The site on bacterial ribosome hibernation promoting factor poses a problem of mixed chemistry. It is made largely of β-strands, with aliphatic and aromatic side chains lying among charges of both signs, so a binder has to cover nonpolar surface while accommodating groups that prefer water. The binder here is a helical minibinder of 78 residues. All structures and all changes in binding are computed, and none comes from an experiment.

Target sequence: MDIKIQALHFDASEKLREFIQKKVIKLEKYSDDILSADIILKVVKPETSNNKDASIKLNVKNDELYANKTAESFEEAIDLCSEALEKQLIKYKEKVQPK

Starting binder: QILTADDMDAMKALLIREGVDEQAALALLFIFYEAGSGAEAEAQVQRFLARLPEEERRHVERVAREMLRFFRRKERQQ

Backbone model:
């Protein structure tokens, strides 16, 4: 799976990039069809608390799956996105492998 | 990049105001953020619209066309 991370107007640390890659790669356990992931990280306005925004696009063989979450940290936002995408991958697998 | 972060926030606000489904809205935001031209954006929008249920397609298409007009205006300013 190819993973592309874009941080808008800041530099994401290597530790954060590694966290995201590890978390997103684990989604492969729910589907073999994942081709790539595109992640956008930004701090939303106002710049106070609970303002770390993460968006993830999963490119799968027959679909594109999306999640967007805001949290106190980018790590938490990515965890929430991962949970949402897990549920969508389960539904995707049922759609492309009907019984 | 043709769109700024402020442009993306404006597009997000439009999608929320129009009541576009969250998944469709995110798909459109990614299309316009990644597009290198109005022609690319339009092609990707048409591909996305073809995957929508018919009952949602007309409404989402109307909003996406407004987003495309905005995008092409920004493209011209470059």

Each round makes its swaps in the parent sequence, meaning the best binder found so far.

Round 1 combines K12->E in helix 1 with L26->T in helix 2, and the modelled interface improves greatly. K12 only grazes the target, whereas E12 forms a salt bridge with target K42, despite lying near target D53. The smaller T26 still rests on target Y66 and N68 but gives up A67. Elsewhere, binder A5 and M8 gain contact with target H9 and L8 respectively, and binder D9 trades its bridge to K42 for a hydrogen bond to H9. Neither swap can be credited alone, and both enter the parent sequence.

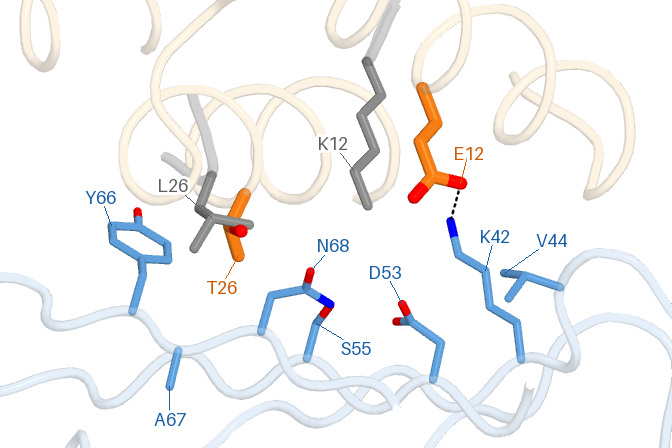
K12->E and L26->T near target K42, D53, Y66 and N68, with old side chains gray, new ones orange and target residues blue. Each close-up shows one of several predicted models, with close polar atoms joined by dashes; the description keeps to bonds found in a majority of the models.

Round 2 tries E12->M and T26->D, and the modelled interface deteriorates sharply. The variant cannot be placed reliably on the target, so its contacts are unknown. Removing the partner of target K42 and putting a charge against the ring of target Y66 are both possible costs.

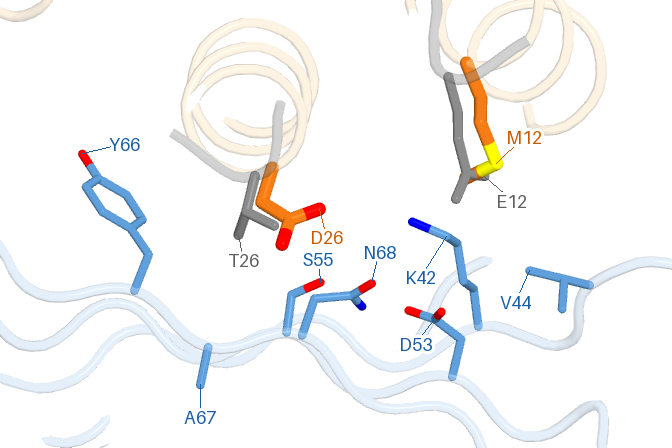
E12->M and T26->D with target K42, D53, Y66 and N68.

With R47->N in helix 3, round 3 brings a large deterioration of the modelled interface. Neither side chain holds a stable contact with the target in these models, so the contacts leave the result unexplained.

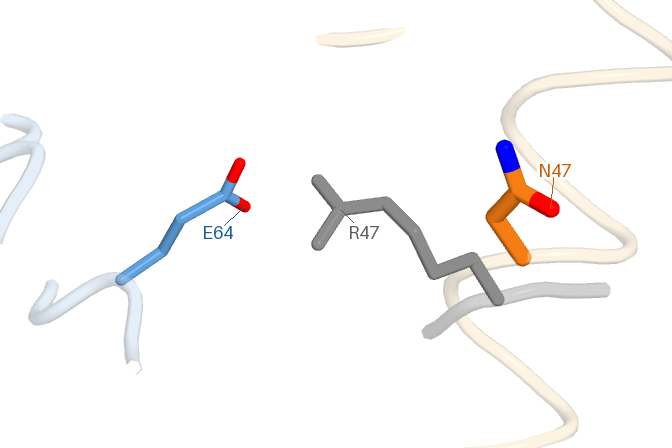
R47->N with target E64.

In round 4, D9->L in helix 1 accompanies E34->W in helix 2, and the modelled interface deteriorates severely. L9 loses the hydrogen bond to target H9, although binder D6 picks one up. W34 lies across target K4, Q6, D38 and I40, removing a like-charge approach to D38 but also the salt bridge to target K57. The added packing apparently does not repay the lost polar pairings.

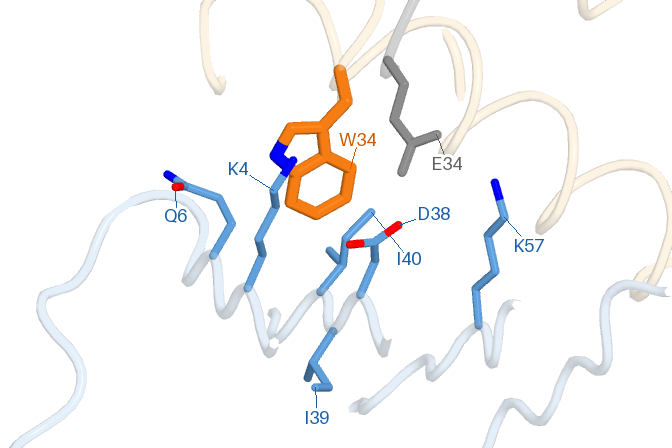
E34->W among target K4, Q6, D38, I40 and K57.

Round 5 makes the swap F30->W in helix 2, and the modelled interface deteriorates greatly. F30 sits against target D38, I40, S55, I56, K57 and Y66. The indole keeps these neighbours, reaches I39 and hydrogen-bonds to S55. However, binder M8 leaves target L8, and binder D9 and Q23 lose their hydrogen bonds to target H9 and the Y66 backbone, though D9 regains K42. The larger ring may fit only at the expense of other contacts.

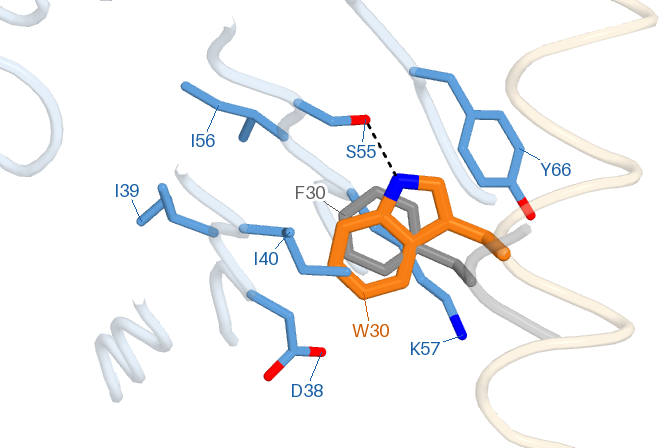
F30->W against target I39, I40, S55, K57 and Y66.

E12->K and E34->Q come together in round 6, where the modelled interface deteriorates steeply. K12 pairs with target D53 but faces the like charge of K42, and neutral Q34 merely brushes target K57, its former salt-bridge partner. Binder M8 and D9 also lose their hold on target L8 and H9. The loss of acidic partners for both target lysines is a plausible cause.

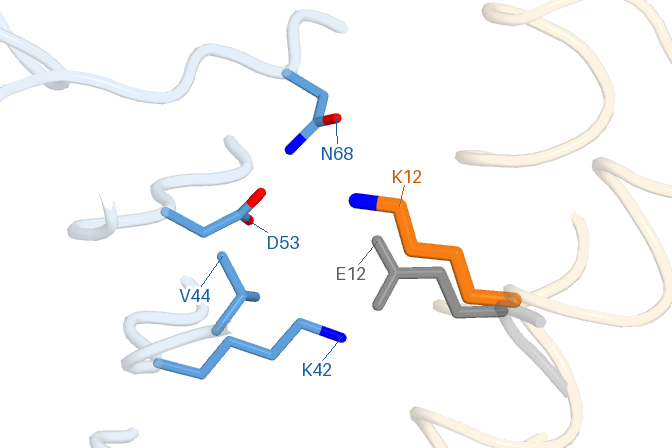
E12->K near target K42, D53 and N68.

Round 7 introduces F30->Y, and the deterioration of the modelled interface is large. No dependable bound arrangement emerges. The only addition is a hydroxyl, which may be costly to bury where the phenyl ring meets the strands.

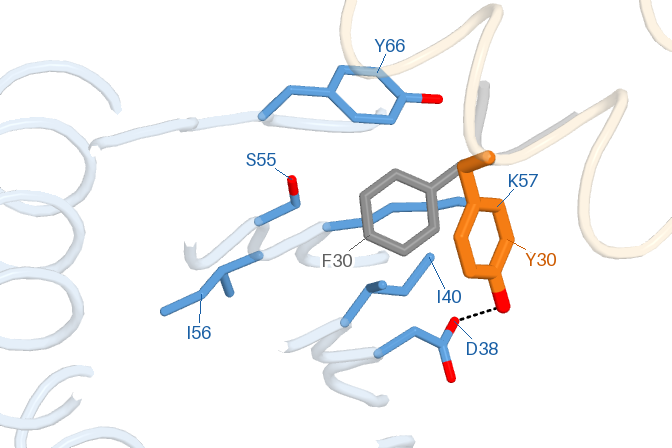
F30->Y with target D38, I40, S55, K57 and Y66.

Round 8 introduces M8->Y in helix 1, and the modelled interface improves substantially. Methionine touches target L8, while tyrosine spans both L8 and I40. Binder D9 adds a salt bridge to target K42 while keeping its bond to H9, and binder E34 settles against target D38. The broad, rigid ring probably covers this aliphatic patch more fully and steadies the helix. Y8 joins E12 and T26 in the parent sequence.

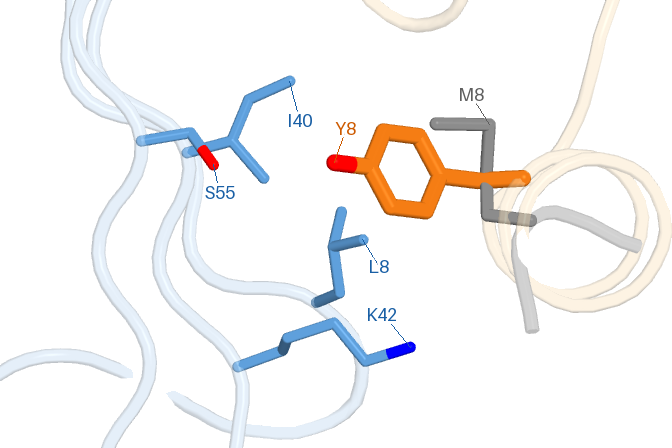
M8->Y beside target L8, I40, K42 and S55.

When round 9 applies F30->W to this new parent sequence, the modelled interface deteriorates. W30 again adds target I39 and a hydrogen bond to S55. Binder Y33 gains a hydrogen bond to target Q6, while binder E34 loses its packing against D38. The contacts lost in round 5 survive here, so their loss cannot be the whole explanation, and the indole itself may suit the site less well.

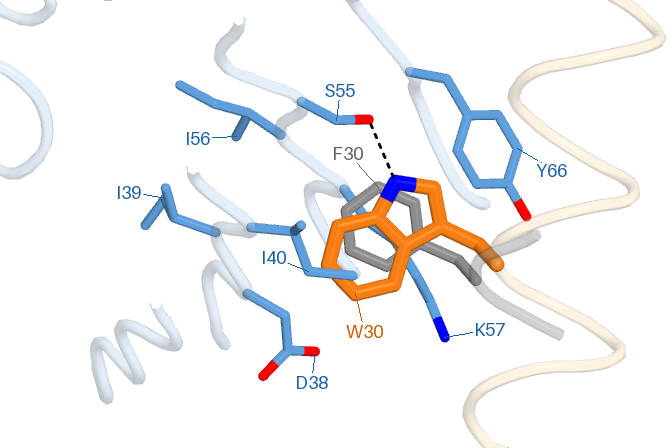
F30->W among target D38, I39, I40, S55 and Y66.

Round 10 pairs E12->K with R51->H in helix 3, and the modelled interface deteriorates heavily. Position 12 exchanges its bridge to target K42 for one to D53 and a hydrogen bond to N68. R51 bridges target D63 and E64, whereas the shorter, mostly neutral histidine makes no lasting contact. Binder E34 also slips from target D38. Abandoning the acidic pair probably matters, although the two swaps cannot be separated.

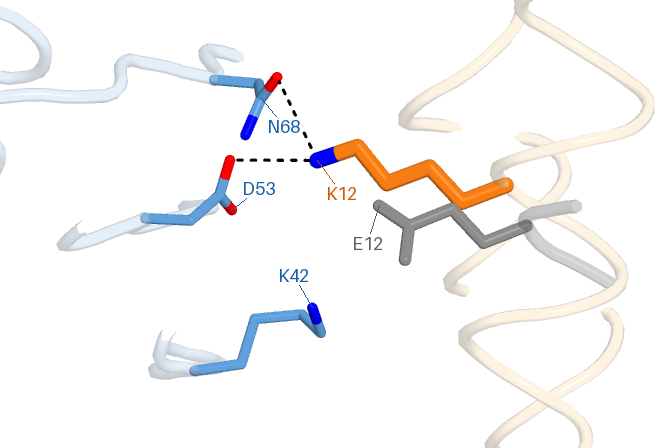
E12->K with target K42, D53 and N68.

D6->E, in helix 1, leaves the modelled interface essentially unchanged in round 11. The longer acid rests on target H9, which aspartate only skims, but the extra contact with this loop brings no predicted benefit. The parent sequence keeps D6.

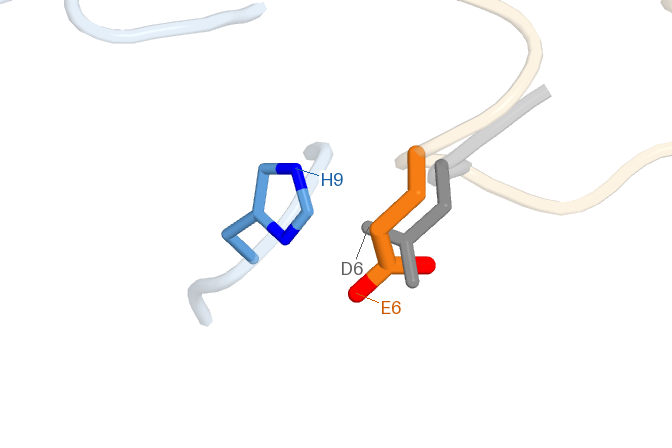
D6->E beside target H9.

Round 12 combines D6->F with A27->S in helix 2, and the modelled interface deteriorates sharply. F6 lies against target H9, and S27 stays on target Y66 as alanine does. Nearby, however, binder Q23 loses its hydrogen bond to the Y66 backbone and binder T26 leaves target N68. This suggests that a polar group at position 27 unsettles helix 2, though F6 may contribute.

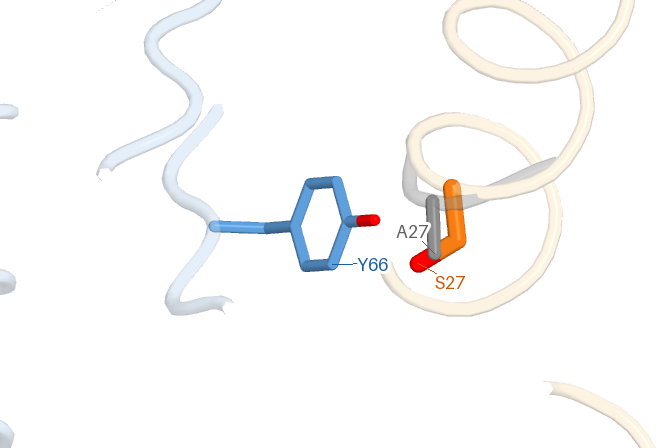
A27->S against target Y66.

Under A27->G in round 13, the modelled interface deteriorates. Without its methyl group, the residue scarcely reaches target Y66, and a new contact from binder F48 to that tyrosine does not compensate. Glycine may also make the helix less stable.

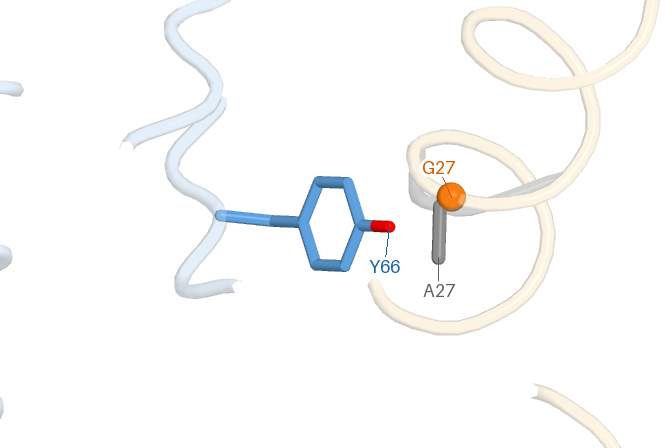
A27->G beside target Y66.

Round 14 makes the swaps E12->L and E22->D, and the modelled interface holds about level. L12 replaces the salt bridge to target K42 with packing against the same lysine. In helix 2, D22 drops a marginal contact with target N68. An acid at position 12 therefore seems dispensable in this setting, but neither swap is carried forward.

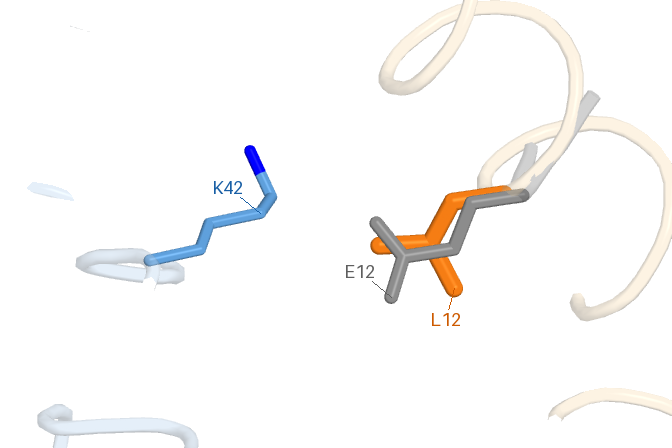
E12->L beside target K42.

With Y8->H and D9->R in round 15, the modelled interface deteriorates greatly. The binder has no trustworthy placement, so any explanation rests on the old contacts. Histidine offers target L8 and I40 a smaller, more polar ring, and arginine puts a positive charge where D9 engages target H9 and K42.

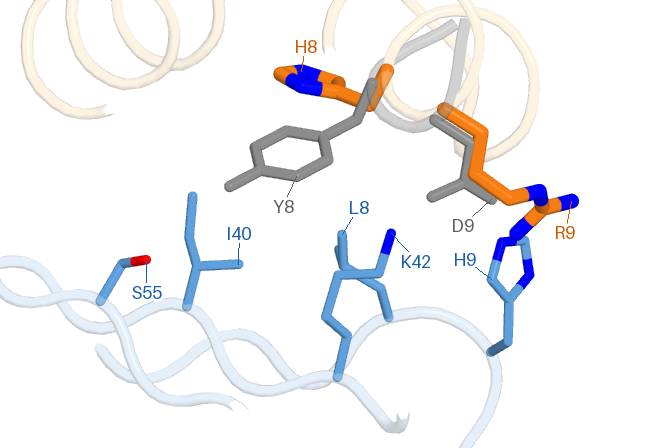
Y8->H and D9->R, laid onto the parent's pose, with target L8, H9, I40 and K42.

Round 16 tests F30->Y with Y8 now present, and the modelled interface deteriorates. Y30 keeps the neighbours of phenylalanine and adds hydrogen bonding to the target backbone at D38, S55, I56 and K57, while binder E34 loses its packing on D38. The new bonding may not repay the cost of taking the hydroxyl out of water.

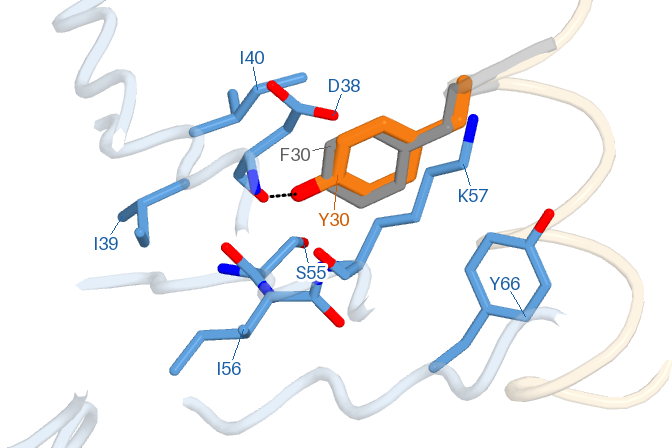
F30->Y among target D38, S55, I56, K57 and Y66.

The best design overall is that of round 8, which carries M8->Y, K12->E and L26->T. Its modelled interface is greatly improved over the start and is predicted with confidence.

Final binder: QILTADDYDAMEALLIREGVDEQAATALLFIFYEAGSGAEAEAQVQRFLARLPEEERRHVERVAREMLRFFRRKERQQ

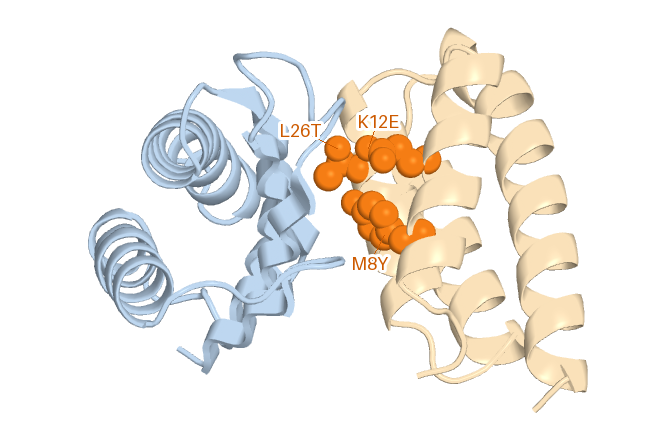
The final complex, with the target pale blue, the binder pale orange and the side chains changed by M8->Y, K12->E and L26->T as orange spheres.

The predictions favor a binder that covers the strands with closely fitted side chains. At the centre, binder F30 lies on target I40, Y66 and their neighbours, and it outperforms tryptophan and tyrosine in both parent sequences tested, even where they add hydrogen bonds. Binder Y8 and Y33 cover target L8 and I40, with A5 alongside on target L8 and H9, and tyrosine at position 8 is the one gain traced to a single swap. Around target Y66, the favored arrangement is a small, nonpolar A27, with T26 beside it and Q23 bonded to the target backbone.

Around this core, the models favor complementary charges: binder D9 for target H9 and K42, binder E34 for target K57, and binder R51 for target D63 and E64. Binder R47 also bridges E64 in the final model, which may bear on the cost of replacing it. Position 12 meets target K42 with glutamate, although leucine appears tolerated.

The predictions argue against a larger or more polar ring at binder position 30, glycine at 27 and asparagine at 47. On the weaker evidence of paired swaps, they also disfavor lysine at 12, histidine at 8, aspartate at 26, serine at 27, and removing or reversing the charges at 9, 34 and 51.